# Mutating a minibinder against a Mycoplasma ribonucleoprotein

The target is a ribonucleoprotein from Mycoplasma, or possibly one domain of it: MELWYASRTGKVERIVSKLGFRDVHKILSGEEKASDEYVLFTYTDGYGEIPLIVDSFLSRNFHLLRGVAGSGNRNFGRNFCRSVELIHERYKVPILMKFDLGGNEESIEELRNILINLSLR

The starting minibinder is: MEIYNSLSKEKQRRIEKLFPKFIEEVDRKHGLVGKEQFYRLAREFYRKNGFSEKEIEGAIEYIKDQN

Every structure and outcome here comes from computation, not from measurement.

## 1. How should the N67I mutant rank against the starting design in predicted binding?

Far below it. Asn67, the binder's last residue, hydrogen bonds to the backbone of the target's Thr44 and Gly46 and rests against Thr44 and Phe76. With isoleucine, the binder cannot be placed reliably on the target. The likely reason is that a hydrocarbon side chain cannot replace the amide's hydrogen bonds. The starting sequence remains the working design.

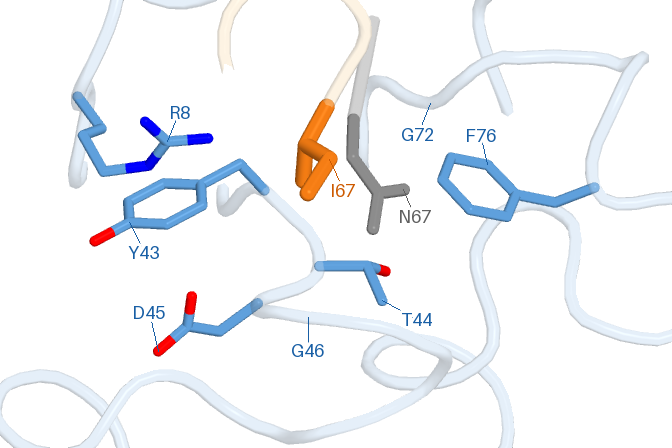
N67I is shown with the old side chain in gray, the new one in orange, and target residues including Thr44, Gly46 and Phe76 in blue. Here and below, any dashes link polar atoms that lie close in one sampled model; the discussion ignores those that don't recur across predictions.

## 2. Is predicted binding preserved in the Q66V mutant?

No, it is greatly reduced. Gln66, in the binder's fourth helix, lies against the target's Asn73 and hydrogen bonds to it through both backbone and side chain. The valine mutant yields no trustworthy complex. Valine is short, nonpolar and less at home in a helix, so it may both remove the side-chain bond and disturb the backbone pairing. Gln66 stays.

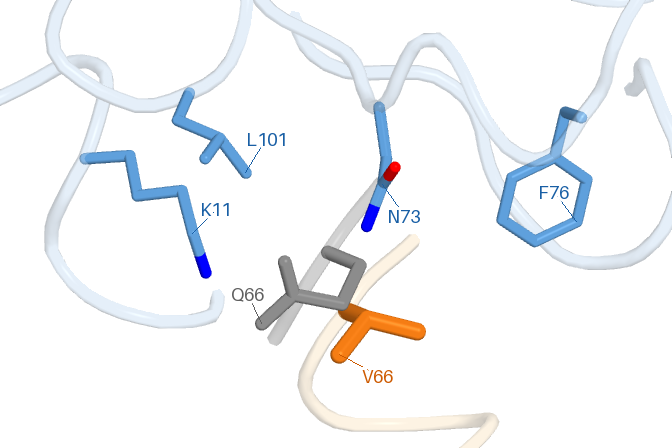
Q66V is shown with the target's Lys11, Asn73, Phe76 and Leu101.

## 3. How is predicted binding affected by D65E?

It isn't, really. Asp65, in the binder's fourth helix, touches and hydrogen bonds to the target's Thr9, while its backbone bonds to the target's Lys11. The longer glutamate keeps the charge and the other contacts but gives up the hydrogen bond to Thr9, which suggests that this bond contributes little. The working design is unchanged.

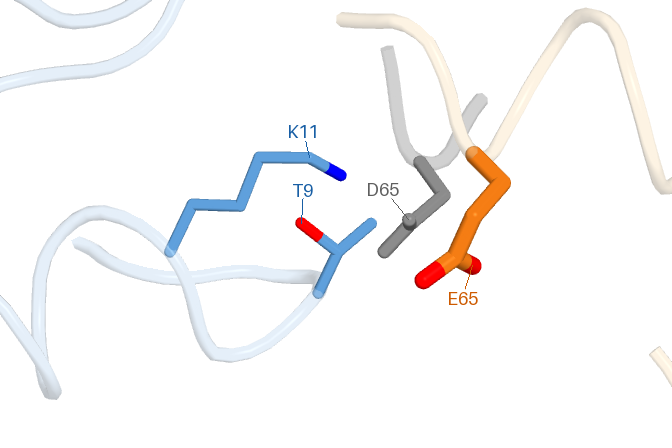
D65E is shown beside the target's Thr9 and Lys11.

## 4. If the binder carried L32Q, would its binding be expected to get stronger?

Yes, it is predicted to get much stronger. Leu32 sits in the loop between the binder's second and third helices, where it leans on the target's Arg82. Glutamine trades that contact for hydrogen bonds to the target's Asn79 and the backbone of its Tyr47. This polar patch seems better served by an amide, which can both donate and accept hydrogen bonds, than by a hydrocarbon. L32Q joins the working design.

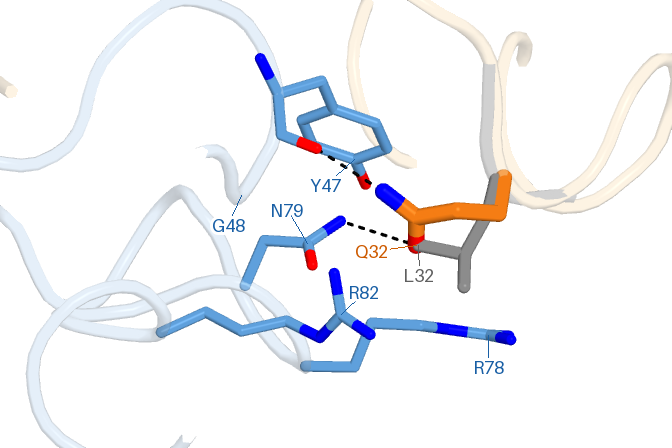
L32Q is shown among target residues including Tyr47, Asn79 and Arg82.

## 5. Does the F38N mutant show enhanced predicted affinity over the working design?

No, it is sharply diminished. Phe38, in the binder's third helix, nestles against the target's Gly46, Tyr47 and Phe76. With asparagine, no dependable binding arrangement emerges. A small polar side chain probably cannot fill the space beside these aromatic rings or pay the cost of being buried there. Phe38 is retained.

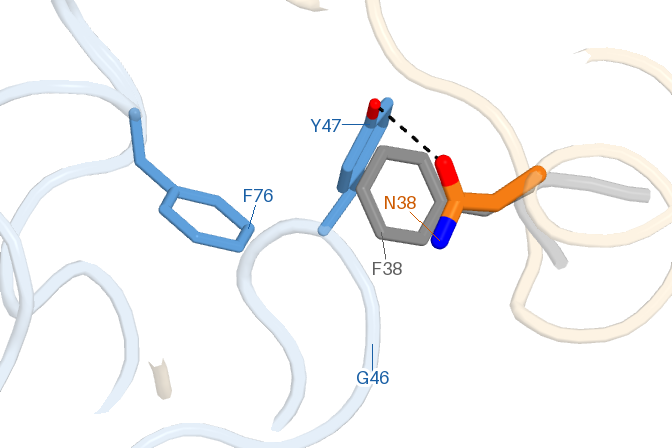
F38N is shown with the target's Gly46, Tyr47 and Phe76.

## 6. Where should the V33L mutant rank against the working design in modelled binding?

Below it. Val33, in the binder's loop, only grazes the target's Tyr47 and Glu49. Leucine makes fuller contact with Tyr47, but the binder's Ile23 loses touch with that residue and its Gln32 loses the bond to the Tyr47 backbone. New contacts with the target's Asn73, Arg78 and Arg82 apparently do not compensate. The larger side chain may crowd its neighbours around Tyr47, and it is not kept.

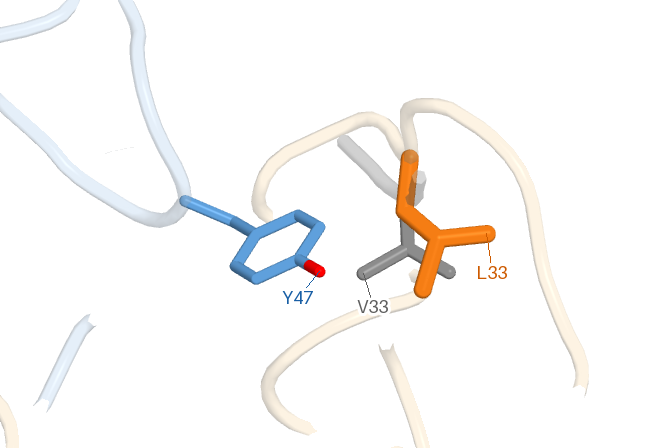
V33L is shown next to the target's Tyr47.

## 7. Does the F38W mutant preserve computed binding?

No, it falls steeply. Tryptophan meets the same target residues as the binder's Phe38, namely Gly46, Tyr47 and Phe76. Elsewhere, the binder's Phe19 parts from the target's Asn75 and its Ile23 from the target's Phe76, although its Gln66 gains a backbone bond to the target's Asn73. The bigger ring plausibly wedges the second helix away. Together with F38N, this suggests a site sized for phenylalanine, which stays.

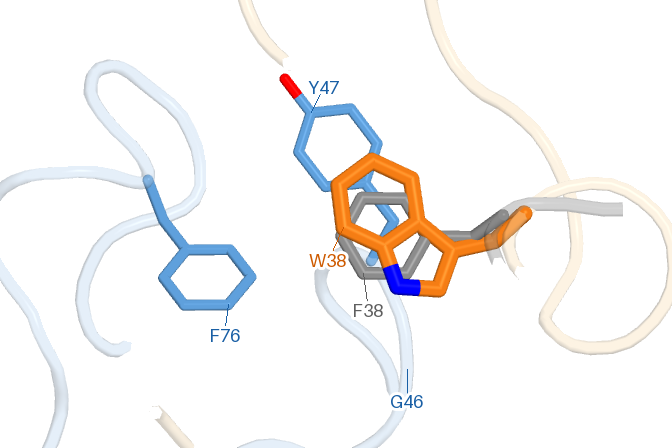
F38W is shown beside the target's Gly46, Tyr47 and Phe76.

## 8. How does Q32T affect modelled binding?

Negatively. The binder's Gln32 hydrogen bonds from its loop to the target's Asn79 and Tyr47 backbone. Threonine still bonds to Asn79 but takes the target's Arg78 as a partner in place of Tyr47, and the binder's Gln66 picks up contact with the target's Phe76. Polarity alone therefore seems insufficient, and glutamine's longer reach may fit the patch better. The working design keeps Gln32.

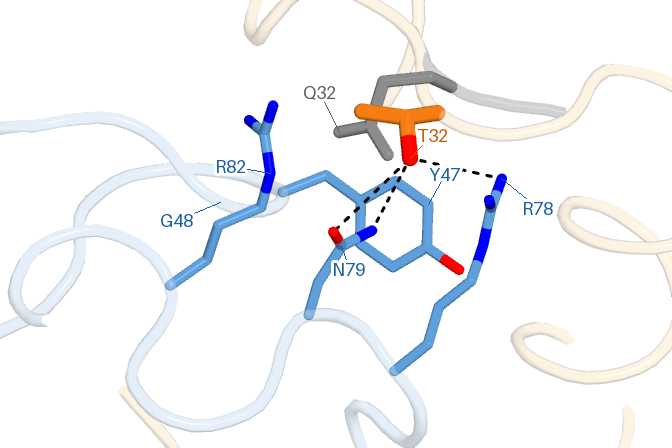
Q32T is shown among target residues including Tyr47, Arg78 and Asn79.

## 9. If the binder carried I23N, would its predicted binding strengthen?

No, it would be expected to weaken greatly. Ile23 projects from the binder's second helix onto the target's Tyr47 and Phe76. Asparagine is not very different in size, yet it leaves the binder's position on the target uncertain. The aromatic surface probably needs a nonpolar partner, and asparagine may also make the helix less stable. The mutation is dropped.

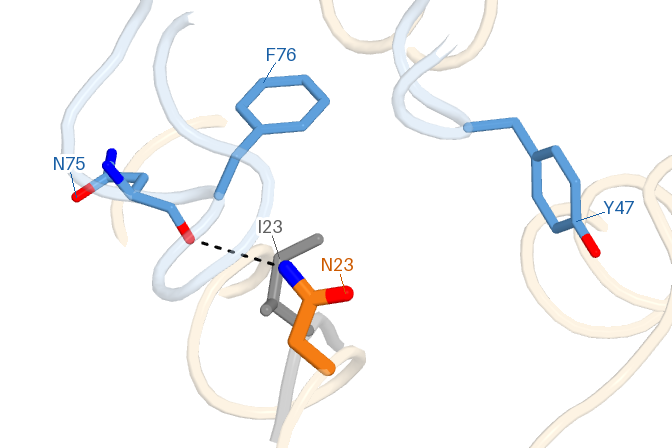
I23N is shown with the target's Tyr47, Asn75 and Phe76.

## 10. Is the computed affinity of the F19E mutant enhanced over the working design?

No, it is much diminished. Phe19, a turn before Ile23 in the binder's second helix, covers the target's Asn75 and Phe76. The glutamate mutant gives no credible complex to inspect. It removes a broad ring and would put a charge against a hydrophobic side chain, either of which could account for the loss. Phe19 remains.

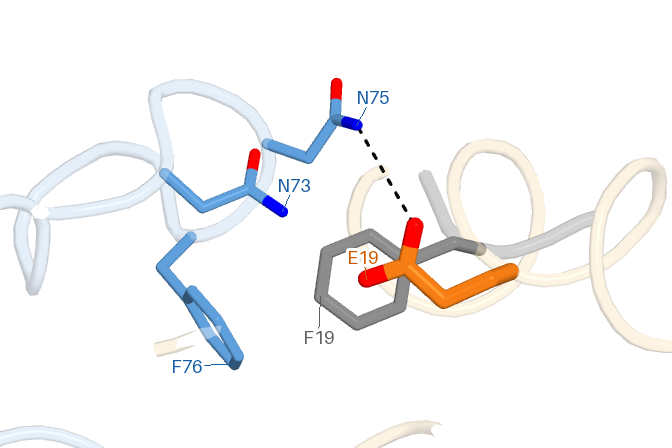
F19E is shown near the target's Asn73, Asn75 and Phe76.

## 11. How should the F19Y mutant rank against the working design in predicted binding?

Far below it. Tyrosine keeps the ring that the binder's Phe19 lays against the target's Asn75 and Phe76, adding only a hydroxyl, but the binder no longer docks convincingly. The hydroxyl may lack room or a hydrogen-bond partner, though there are no reliable contacts to confirm this. The working design stays as it is.

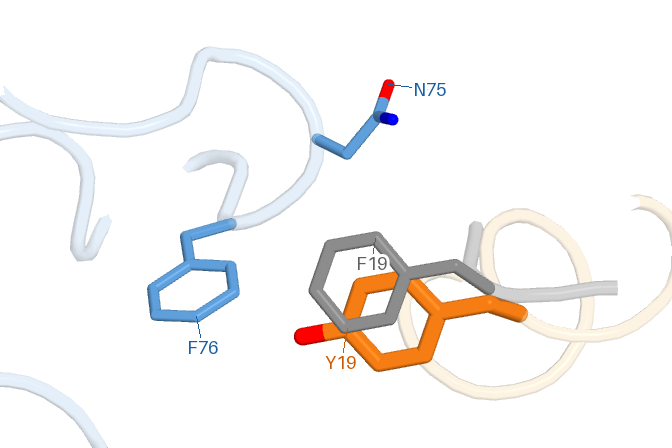
F19Y is shown with the target's Asn75 and Phe76.

## 12. Is modelled binding preserved in the G34I mutant?

Yes, essentially preserved. Gly34, in the loop just before the binder's third helix, only brushes the target's Glu49, and the much larger isoleucine does no more. The binder's Gln66 gains contact with the target's Phe76, while its Gln32 loses the bond to the target's Tyr47 backbone. Losing that bond is therefore unlikely to be the whole explanation for V33L and Q32T. G34I is not carried forward.

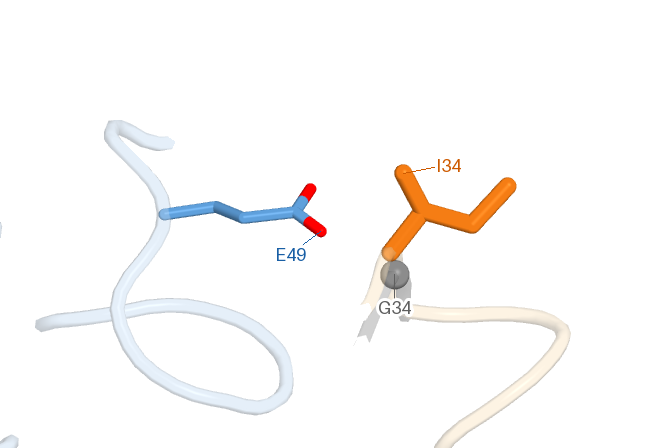
G34I is shown beside the target's Glu49.

## 13. What does D65W do to predicted binding?

Very little. Like glutamate before it, tryptophan at binder position 65 loses aspartate's hydrogen bond to the target's Thr9, still touches that residue, and keeps the backbone bond to the target's Lys11. The binder's Gln32 and Gln66 add contacts with the target's Arg82 and Phe76, respectively, to no clear benefit. Neither charge nor size seems to matter much at this position, and Asp65 stays.

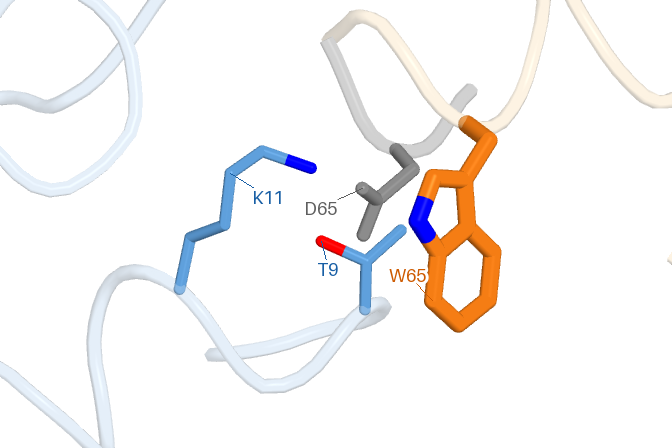
D65W is shown with the target's Thr9 and Lys11.

## 14. Would a binder carrying F19I be expected to bind more strongly?

No, it is predicted to bind far more weakly. Isoleucine reaches the target's Asn75 and Phe76 as phenylalanine does, but the whole binder shifts. Its Ile23 and Val26 come away from the target's Tyr47, and its Gln32 loses the bond to that residue's backbone. The binder's Val33 and Lys35 engage Tyr47 instead, and Lys35 forms a salt bridge with the target's Glu49.

Since glutamate, tyrosine and isoleucine all fare badly, the flat, wholly nonpolar ring of the binder's Phe19 probably helps seat the second helix. It is kept.

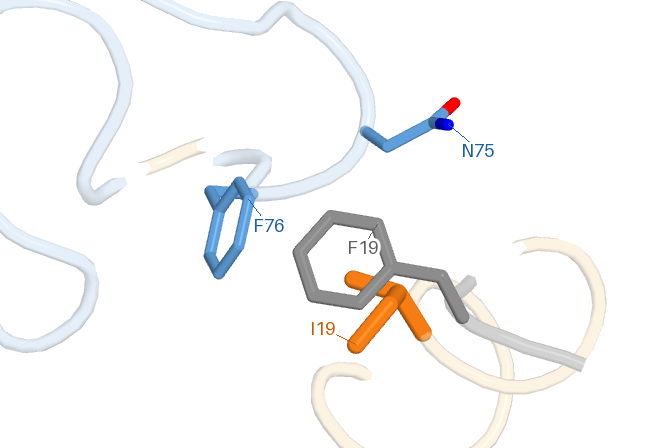
F19I is shown next to the target's Asn75 and Phe76.

## 15. Does the I23W mutant show higher modelled affinity than the working design?

No, far lower. The binder's Ile23 fits against the target's Tyr47 and Phe76, whereas tryptophan leaves no well-defined complex. An aromatic side chain might seem a natural partner for those rings, but this one is probably too bulky. Read alongside I23N, the result suggests that both size and polarity are constrained here. I23W is set aside.

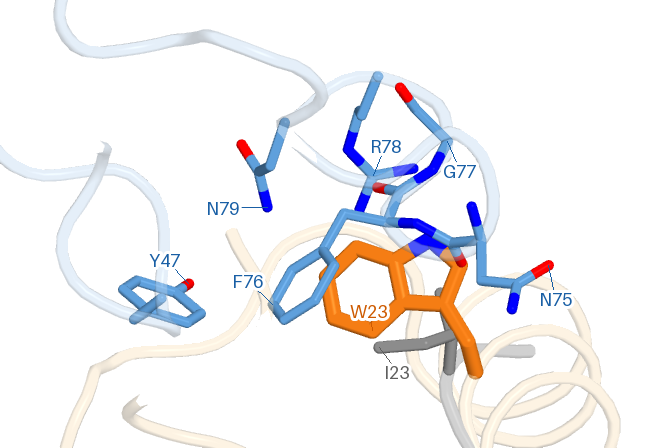
I23W is shown among target residues including Tyr47, Asn75 and Phe76.

## 16. Where should the I23L mutant rank against the working design in computed binding?

Above it. Leucine has isoleucine's size and nonpolar character but branches farther from the backbone. It keeps contact with the target's Phe76 and exchanges Tyr47 for Asn75, which the binder's Phe19 releases. The binder's Val33 now rests on the target's Tyr47, and its Tyr39 hydrogen bonds to the target's Gly46 backbone. The binder's Lys35 lies against the target's Glu49 rather than Asp45 and Gly46, while keeping its salt bridge to Asp45.

The new shape may let the interface settle more snugly, and leucine also tends to favor helices. I23L joins L32Q in the working design.

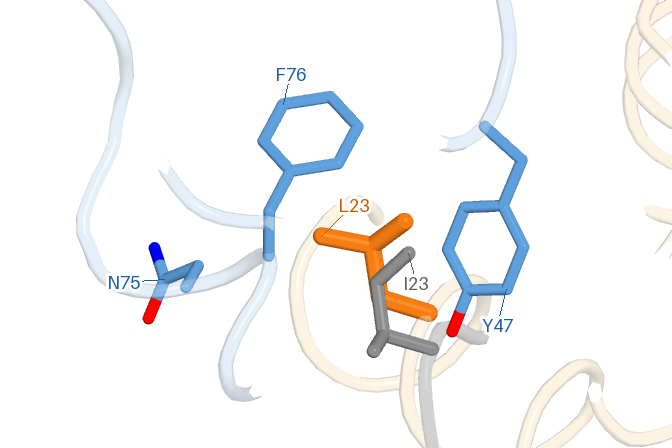
I23L is shown with the target's Tyr47, Asn75 and Phe76.

## 17. Is predicted binding preserved in the K64W mutant?

No, it is reduced. Lys64, in the binder's fourth helix, lies against the target's Arg8 and bonds to it through its own backbone. Tryptophan keeps these contacts and also reaches the target's Thr9. However, the contacts that the binder's Val33, Lys35 and Tyr39 gained with I23L disappear, while others form with the target's Gly46, Tyr47 and Arg82. The bulky ring may nudge the interface into a less favorable arrangement, though the local contacts do not explain the drop. Lys64 stays.

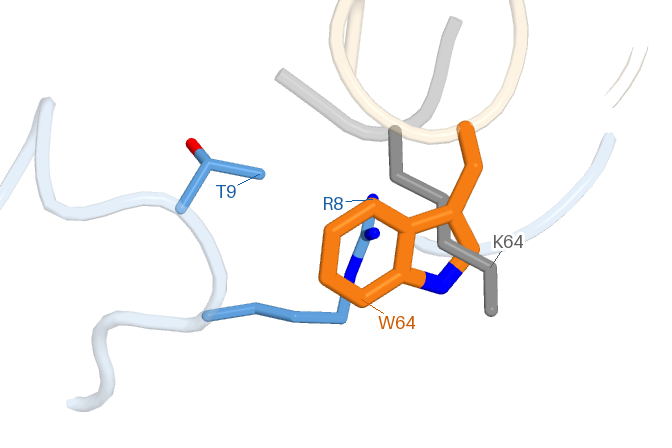
K64W is shown beside the target's Arg8 and Thr9.

## Which design comes out best?

The best design carries I23L and L32Q, and is predicted to bind far better than the starting one, with a confidently modelled interface: MEIYNSLSKEKQRRIEKLFPKFLEEVDRKHGQVGKEQFYRLAREFYRKNGFSEKEIEGAIEYIKDQN

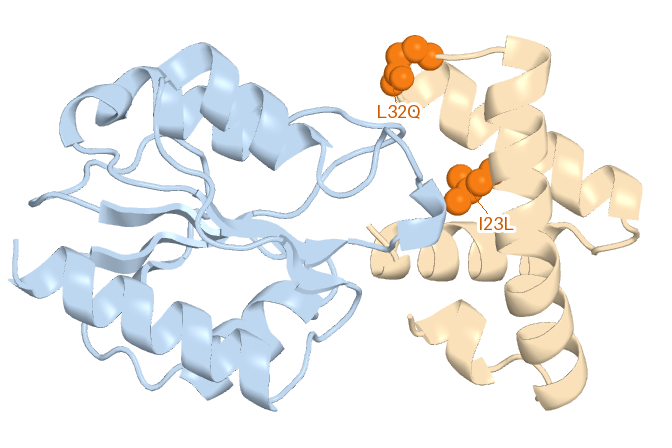
The whole final complex is shown with the target in pale blue, the binder in pale orange, and the side chains changed by I23L and L32Q as orange spheres.

## What does this target want from a binder?

The predictions favor closely fitted nonpolar side chains over the target's Gly46, Tyr47, Asn75 and Phe76. On the binder, that means phenylalanine at positions 19 and 38 and a medium aliphatic residue at 23, with leucine ahead of isoleucine. Polar replacements and larger rings are best avoided at all three, as is isoleucine at 19.

Around this core, the predictions favor amides that form hydrogen bonds. The binder's Gln32 reaches the target's Asn79 and Tyr47 backbone and outperforms both leucine and threonine. At the binder's end, Gln66 pairs with the target's Asn73, and Asn67 with the target's backbone at Thr44 and Gly46. The branched hydrocarbons tried at these last two positions are strongly disfavored.

Binder positions 34 and 65 tolerate the replacements tried, without gain. Extra bulk at 33 or 64 lowers predicted binding even though it adds local contact, so a new contact should be weighed against what it displaces across the rest of the interface.